Reading a Minibinder Against a Biotin Carrier Protein

A lysine set between two methionines is the landmark of our target, the biotin carboxyl carrier protein subunit of acetyl-CoA carboxylase from Chloroflexota. In this family, that lysine carries the biotin. Every structure and outcome here is computed, and nothing has been measured.

The target: MRYTYEYNGETYQIDLERNSDGTYSATIGEERYTFAVTTSMNGVQLLRFEDGRQVLAHSARDGEQRFIHISGASYTLTVPDTRRKRRGGGGSAGDLSAQMPGQVMDVLVADGEQVSAGQPLVVLEAMKMEIRVAAPADGVVKQVRVQKGDMVERGQLLVSFEAAGI

The starting minibinder, 71 residues long: SRVRALRRRFLEEIERAERNGLDVAIVLLDPPPDEAVMEVVLELKKELADKYEVYAYQQGNLFYFEFRRRR

Modelled complex:
């Protein structure tokens, strides 16, 4: 079975097959991984790899996006939509804009800082709650465009970001 | 009502995480959250304050809440 996902602006094809002993083999490019999967009643999956590494994963789906939570980090994969332009979304994939109006309560990163996917970069207060604006991918902060105390509007650019890999 | 359905969904995710020994429950929503979602989250934050810290995240095109067990 072949699956295709986009992550950090790159497309990955995964050839997945179930082995006769019930384990799985995944091929991604030239890399091959063999692992066992145990699924809990709530849908959380434990993957055990041949090198003894264990990964606990939770996933969710939102349209073309797959939200993956692994070991306290969150990743967003996209199923490519060939009915639309090959470039998803306008602007940089790494740039972060406010989804709603609010006030900047804290800025947690500086220009040039290397960050991990899911890492909070800016804290906004909106709708009576603190909202952590997190990095969508591993990468480098190019420019922080706001400071503590700023009022921001929906769609206002908060951080310019360059994702690792492109 | 929508508020009651949302409250049930949030509690089900929290209970699921607890049954599986997870330190965090994640509730993923379409952005932006509406007033009903925020009402439910703020109520649960108060009700569960002794046991959970509640965080909201914007990440990419997703919006989610973490209910994290206090240490």
């Amino acid at each position: 079975m072949r699956y295709t996902y986009e992550y950090n602006g790159e497309t990955y094809q995964i050839d997945l097959e179930r082995n006769s002993d019930g384990t799985y083999s995944a091929t991604i490019g030239e890399e091959r991984y063999t692992f066992a999967v145990t699924t809990s009643m709530n849908g959380v999956q434990l993957l055990r790899f041949e090198d003894g590494r264990q990964v606990l994963a939770h996933s969710a789906r939102d349209g073309e996006q797959r939200f993956i939570h692994i070991s306290g980090a969150s990743y967003t994969l996209t199923v490519p939509d060939t009915r639309r332009k090959r470039r998803g979304g306008g602007g940089s994939a790494g740039d972060l804009s406010a989804q709603m109006p609010g006030q900047v309560m804290d800025v947690l990163v500086a220009d040039g800082e290397q960050v991990s996917a899911g890492q909070p970069l800016v804290v906004l207060e909106a709708m009576k709650m603190e909202i952590r604006v997190a990095a969508p991918a591993d990468g480098v902060v190019k420019q922080v465009r706001v400071q503590k105390g700023d009022m921001v509007e929906r769609g206002q650019l908060l951080v310019s970001f360059e994702a690792a890999g492109i | 009502s929508r508020v009651r359905a949302l409250r049930r969904r949030f509690l089900e995710e929290i209970e699921r995480a607890e049954r599986n020994g997870l330190d965090v429950a994640i509730v993923l929503l379409d952005p932006p959250p509406d007033e009903a979602v925020m009402e439910v989250v703020l109520e649960l934050k108060k009700e569960l304050a002794d046991k959970y810290e509640v965080y909201a995240y914007q990440q990419g095109n997703l919006f989610y809440f973490e209910f994290r067990r206090r240490r």

In the starting model, the binder's second strand pairs with the target's strand at Arg132 and Ala134, while its second helix rests on the target's Met127, Lys128 and Met129. Mutations are always in the binder. Each mutant is compared with the parent sequence, the best design so far, and replaces it only by doing better.

Suppose Gln59Gly, Phe63Val and Tyr64Trp were present. Would this become a poorer binder? Prediction: yes, far poorer. Gln59, on the pairing strand, hydrogen-bonds to the backbone of target Ser74 and Ala135; glycine holds nothing. On the third strand, position 63 leaves target Met100 and Ile131 for Gln99, and position 64 trades target Phe67 for His69. Lost hydrogen bonds and lost hydrophobic cover may both contribute.

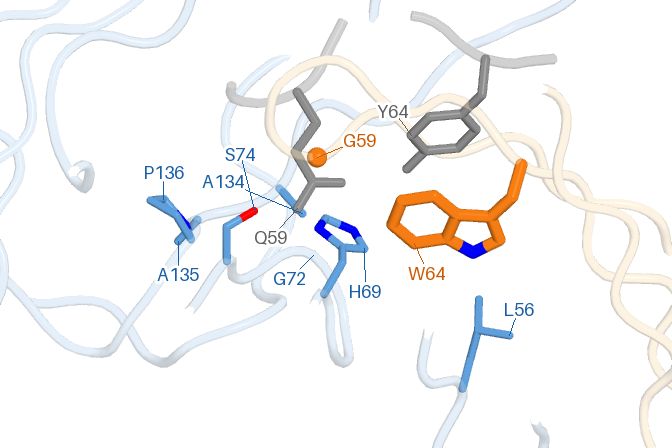
Gln59Gly and Tyr64Trp near target His69, Ser74 and Ala134, with old side chains gray, new ones orange and target residues blue. Each close-up shows one of several predicted models, with close polar atoms joined by dashes; the text counts only contacts that most of the models share.

Before Pro33Lys and Arg68Lys go on the order sheet, do they hurt binding? Prediction: yes, binding suffers. Position 68 is off the interface. Loop residue 33 still meets target Met100 and adds Gln99, but the binder shifts and loses hydrogen bonds from Gln59 and Gly60. Proline's stiffness may help hold this loop.

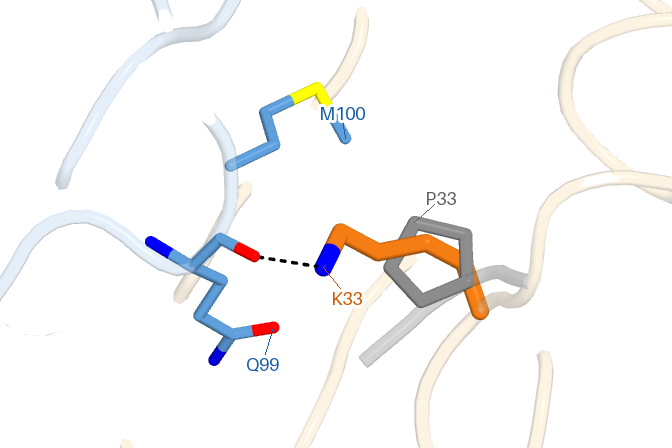
Pro33Lys beside target Gln99 and Met100, with the old binder laid onto the new pose.

Do Lys45Arg, Val54Asn and Ala56Ser strengthen or weaken the complex? Prediction: they weaken it. Ser56 keeps alanine's contacts and Arg45 only grazes target Met129, but Asn54 gives up valine's packing on that methionine. Polar groups probably suit this greasy patch poorly.

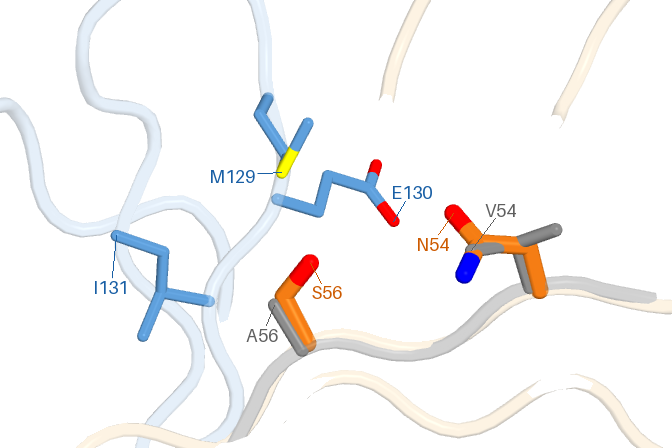
Val54Asn and Ala56Ser near target Met129, Glu130 and Ile131, with the old binder superimposed.

Briefly, what do Val54Met and Phe65Arg do to binding? Prediction: they impair it severely. Both original strand residues press on target Met129. The mutant has no reliable modelled placement, so we cannot read new contacts, though a charge replacing a ring against methionine is a reasonable suspect.

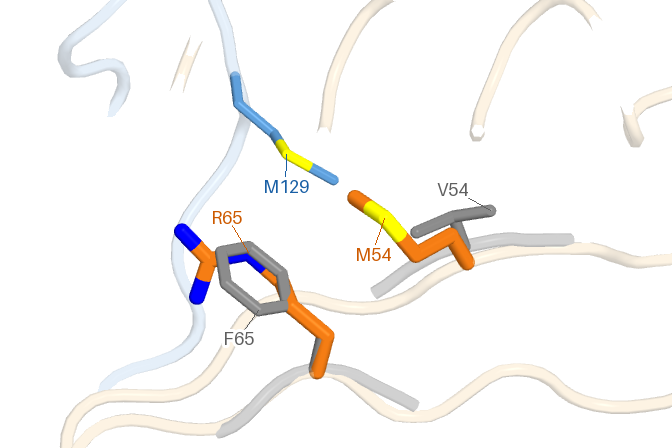
Val54Met and Phe65Arg by target Met129, with the mutant laid onto the parent's pose.

Would a mutant with Arg16Lys and Asn20His outcompete the parent sequence? Prediction: plausibly not; they look evenly matched. Both first-helix positions lose touch with target Asn42, and Lys16 merely brushes target Gln54. These contacts seem dispensable, as does Gln59's hydrogen bond to target Ser74, which also disappears.

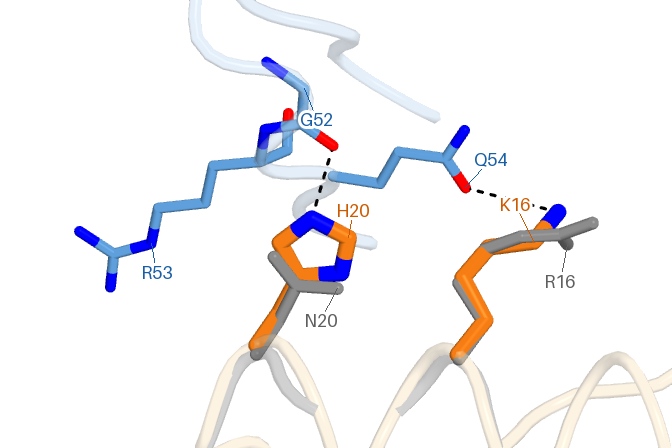
Arg16Lys and Asn20His near target Gly52, Arg53 and Gln54, with the old binder superimposed.

Suppose we had Pro31Asp, Gln59Gly and Leu62Phe. Would the binder be poorer? Prediction: yes, poorer. Loop residue 31 lets go of target Gln99, and Gly59 swaps glutamine's contacts for a backbone hydrogen bond to that same residue. Phe62 moves from target Asp62 and Phe67 to Val44 and His58. The binder's Glu13 gains a salt bridge to target Arg48, apparently too little compensation.

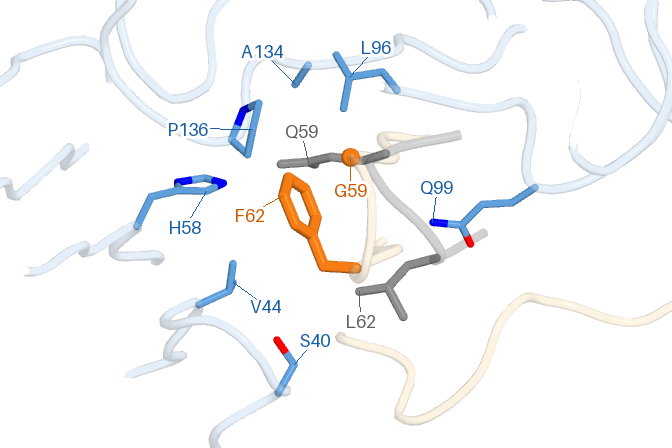
Gln59Gly and Leu62Phe among target Val44, His58, Gln99 and Ala134.

Before we order Ile26Phe, Pro33Leu and Ala56Asn, do they hurt binding? Prediction: yes, badly. Phe26, on the first strand, adds target Leu56 and His58, Leu33 stays on target Met100, and Asn56 adds a hydrogen bond to the backbone of target Glu130. Yet the binder's Phe65 loses target Met129. Perhaps the larger residue at 56 crowds that patch; extra contacts guarantee nothing.

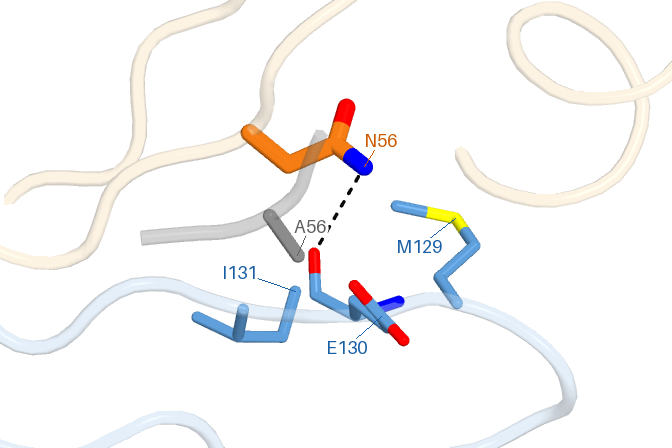
Ala56Asn against target Met129, Glu130 and Ile131.

Do Leu42Met, Tyr57Asn and Gln59Glu strengthen or weaken the complex? Prediction: they weaken it greatly. Helix residue 42 moves from target Lys128 to Met129. Asn57 still hydrogen-bonds to target Arg132 but lacks tyrosine's packing against it, and Glu59 loses both of glutamine's hydrogen bonds. Arginine's flat face may favor a ring.

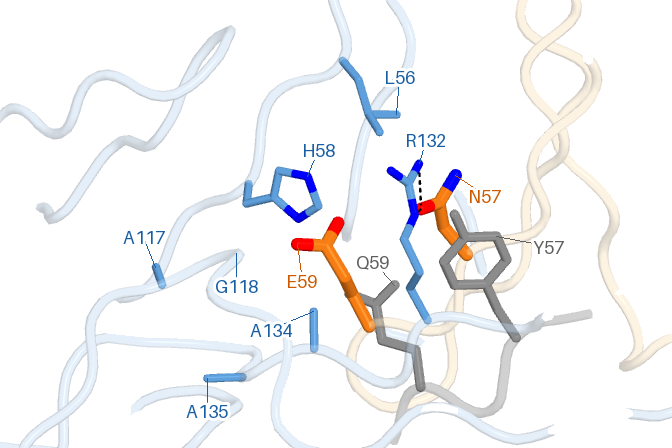
Tyr57Asn and Gln59Glu near target Arg132, Ala134 and Ala135.

How do Ile26Val and Met38Glu affect binding? Prediction: they impair it. Position 26 slides from target His69 to Leu56. On the second helix, Met38 touches both target Met127 and Met129, whereas glutamate keeps only Met127. A carboxylate is likely an awkward neighbor for these nonpolar side chains.

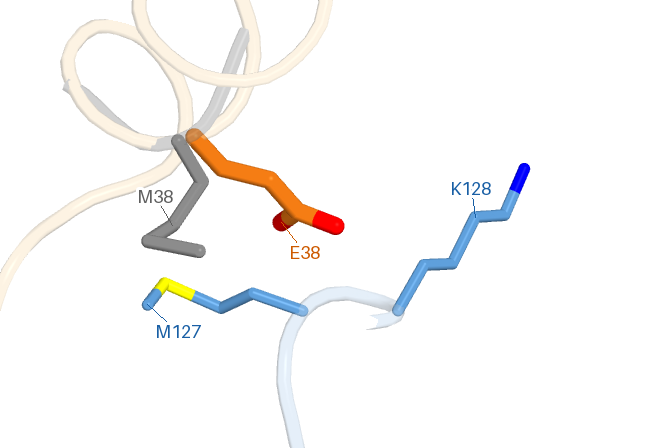
Met38Glu beside target Met127 and Lys128, with the old binder superimposed.

Would a mutant with Met38Ala and Asn61Glu outcompete the parent sequence? Prediction: yes, plausibly it would. Alanine keeps both target methionines, and the binder resettles so that its Pro33 also reaches target Met127, while some outlying contacts lapse. Glu61, in a loop, only skims target Gln99. A smaller residue at 38 may allow a snugger fit, though the mutations are not tested apart. Both enter the parent sequence.

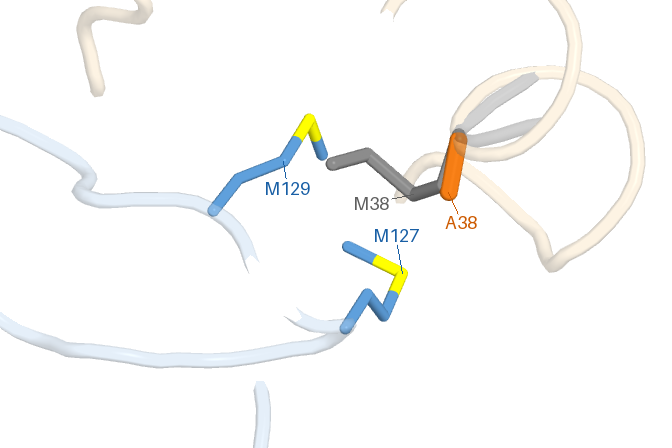
Met38Ala against target Met127 and Met129, with the old binder superimposed.

Suppose Gly21Ala, Leu22Val and Phe63Tyr were added. Would the binder be poorer? Prediction: yes, much poorer. Loop positions 21 and 22 make no lasting contact before or after. Tyr63 keeps target Met100 and Ile131 and adds Gln99, but the binder's Leu62 loses its backbone hydrogen bond to that glutamine. The hydroxyl may fit badly, or losing glycine may strain the loop.

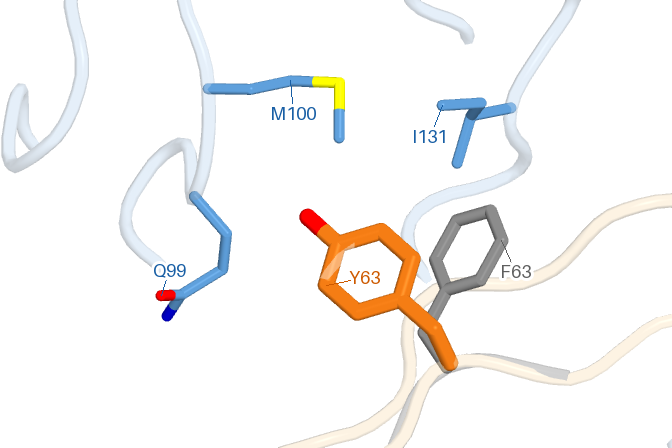
Phe63Tyr among target Gln99, Met100 and Ile131, with the old binder superimposed.

Before Leu28Ile, Ala56Pro and Tyr64Met are ordered, do they hurt binding? Prediction: yes, they do. Strand residue 28 loses target Val44, and position 64 has no firm contact either way. Pro56 keeps target Ile131 and a backbone bond to Arg132, and adds Met129. The contacts explain little, but proline lacks an amide hydrogen and generally suits strands poorly.

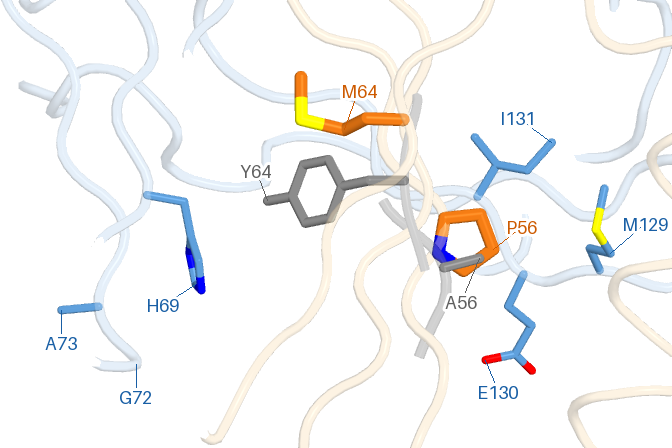
Ala56Pro and Tyr64Met with target His69, Met129 and Ile131.

Do Tyr55Arg, Ala56Ser and Phe63Gln strengthen or weaken the complex? Prediction: they weaken it sharply. Arg55 brings a positive charge against target Arg132, where tyrosine packs without repulsion. Ser56 keeps alanine's contacts, but Gln63 abandons target Met100 and Ile131, and hydrogen bonds to target Arg132 and Gln99 vanish nearby. Repulsion and lost packing probably compound each other.

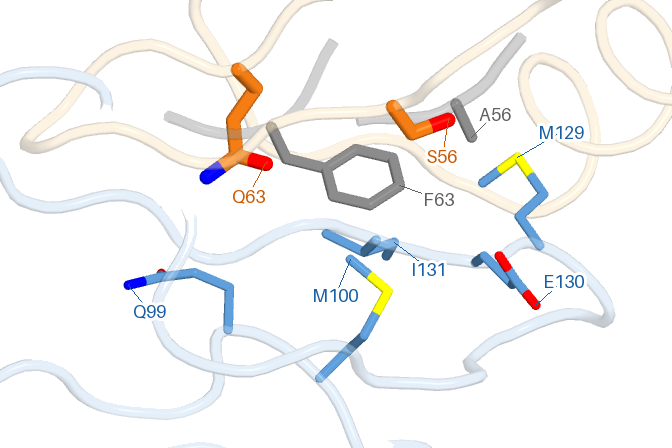
Ala56Ser and Phe63Gln near target Gln99, Met100 and Ile131.

Briefly, what do Ala38Met and Glu66Thr mean for binding? Prediction: they impair it. The restored methionine touches target Met127 and Met129 just as alanine does, and strand position 66 stays off the interface. This fits a preference for a small residue at 38, but Thr66 could share the blame.

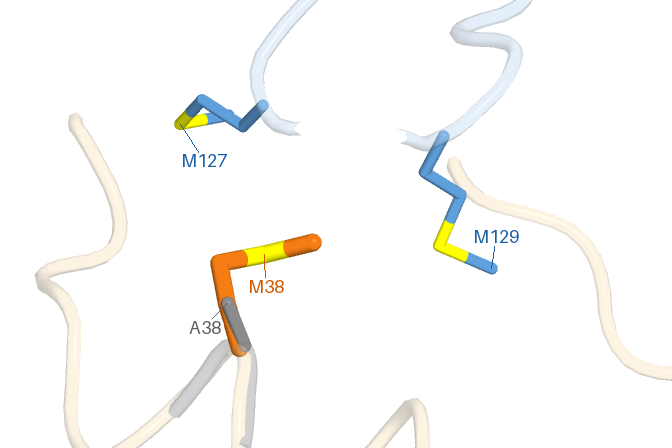
Ala38Met against target Met127 and Met129, with the old binder superimposed.

Would a mutant with Arg9Lys, Asn20Leu and Val41Gly outcompete the parent sequence? Prediction: yes, plausibly so. Positions 9 and 20 make no lasting target contact, and glycine removes valine's hold on target Met129. However, the binder's Pro33, Ala56 and Phe63 now all reach that methionine, with Phe63 leaving target Met100. Trimming the second helix may let Met129 settle deeper, though no mutation is isolated. All three join the parent sequence.

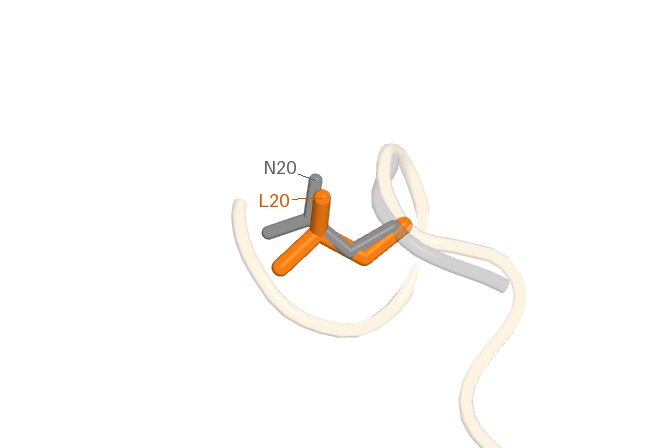
Asn20Leu with the old binder superimposed, and no target residue near enough to draw.

Suppose Gly60Tyr and Glu66Ile were present. Would the binder be poorer? Prediction: yes, by a wide margin. Gly60, in the turn after the pairing strand, lightly touches target Gln99, Ala134 and Pro136. Tyrosine packs on target Phe67 and Pro136, and the binder shifts. The ring may be too bulky here, although position 66, still without contacts, has again lost its glutamate.

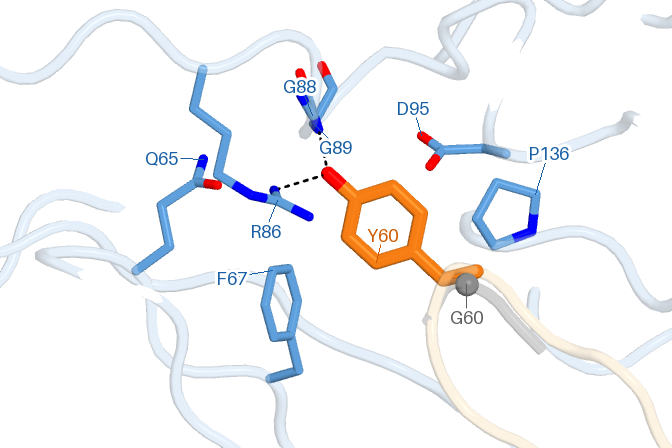
Gly60Tyr near target Phe67 and Pro136, with the old binder superimposed.

Before we order Tyr55Phe and Gly60Ser, do they hurt binding? Prediction: no, they are essentially neutral. Phe55 lies on target Arg132 as tyrosine does, so the hydroxyl seems unnecessary. Ser60 brushes target Gln99 and Pro136, suggesting that the turn accepts a small side chain. The parent sequence stays.

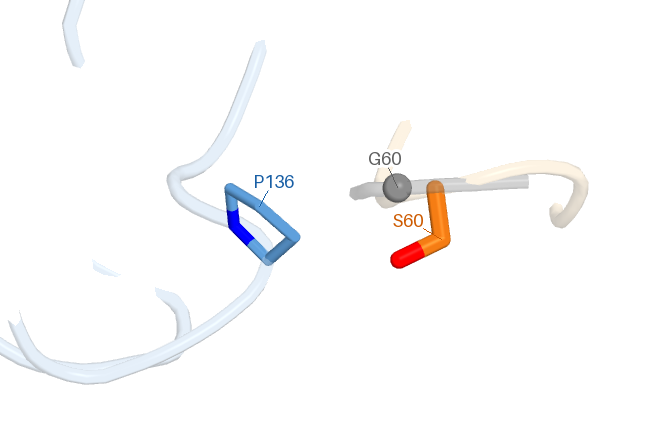
Gly60Ser beside target Pro136.

Do Arg16Asn and Tyr55Trp strengthen or weaken the complex? Prediction: they do neither. Position 16 has no lasting contact in either form, and tryptophan still packs on target Arg132. Position 55 appears content with any of these aromatic rings.

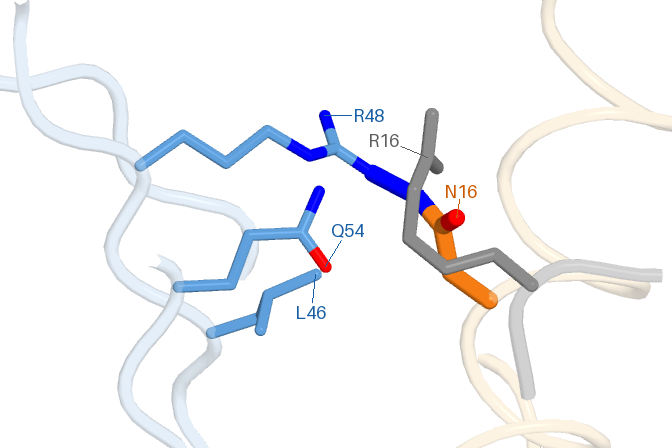
Arg16Asn near target Leu46, Arg48 and Gln54.

Briefly, what do Pro32His, Gln59Asp and Tyr64Leu do to binding? Prediction: they impair it heavily. Loop residue 32 loses target Gln99 and Arg154, Asp59 leaves target Ala134 to hydrogen-bond with Ser74, and Leu64 picks up target His69. Meanwhile the binder's Pro33 and Ala56 lose target Met129, and its Glu35 loses Met127. The new outlying contacts seem a poor exchange for the methionines.

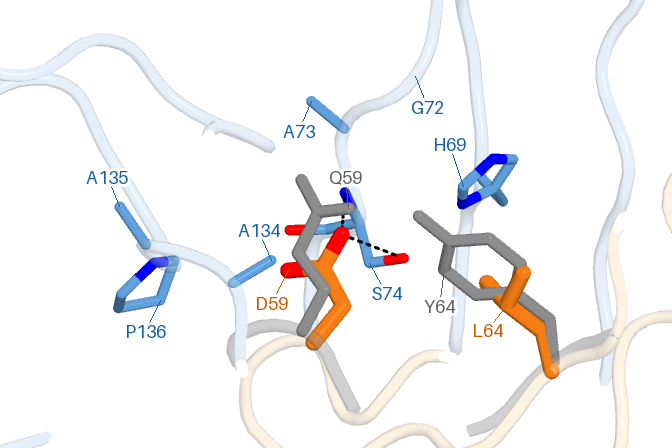
Gln59Asp and Tyr64Leu near target His69, Ser74 and Ala134, with the old binder superimposed.

The best design overall carries Arg9Lys, Asn20Leu, Met38Ala, Val41Gly and Asn61Glu. It is predicted to bind far better than the start, with a confidently modelled interface.

Its sequence: SRVRALRRKFLEEIERAERLGLDVAIVLLDPPPDEAVAEVGLELKKELADKYEVYAYQQGELFYFEFRRRR

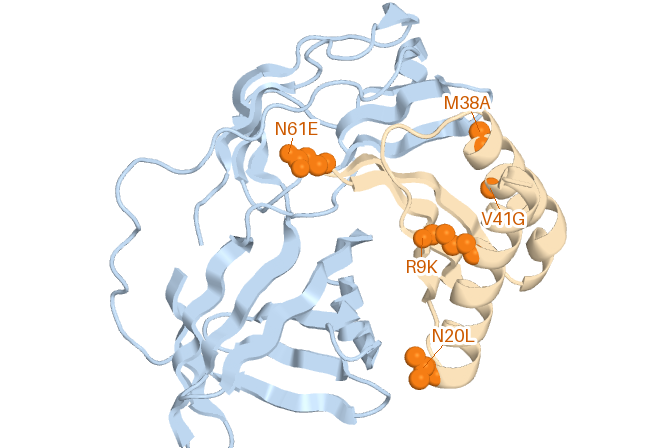
The final complex, with the target pale blue, the binder pale orange and side chains that differ from the start as orange spheres.

What, then, does this target want? The predictions favor a strand that pairs with its backbone at Arg132 and Ala134, through binder Ala56 and Gln58. They favor an aromatic ring at binder position 55 and tyrosine at 57 against target Arg132, glutamine at 59, and a small residue at 60. Gln58 and the backbone of Leu62 also hydrogen-bond to target Gln99, though Gln58 itself is never varied.

They also favor a nonpolar cradle for target Met129 and its neighbors Met127 and Ile131, built from binder Pro33, Ala38, Leu42, Ala56, Phe63 and Phe65, with Pro32 alongside on target Gln99. Small residues at 38 and 41 appear to leave useful room.

The predictions disfavor charged or polar groups in that cradle, a positive charge at 55, bulk at 60, and replacing the loop prolines, Ala56, Gln59 or Phe63. Since every mutant combines mutations, these preferences remain inferences about each position.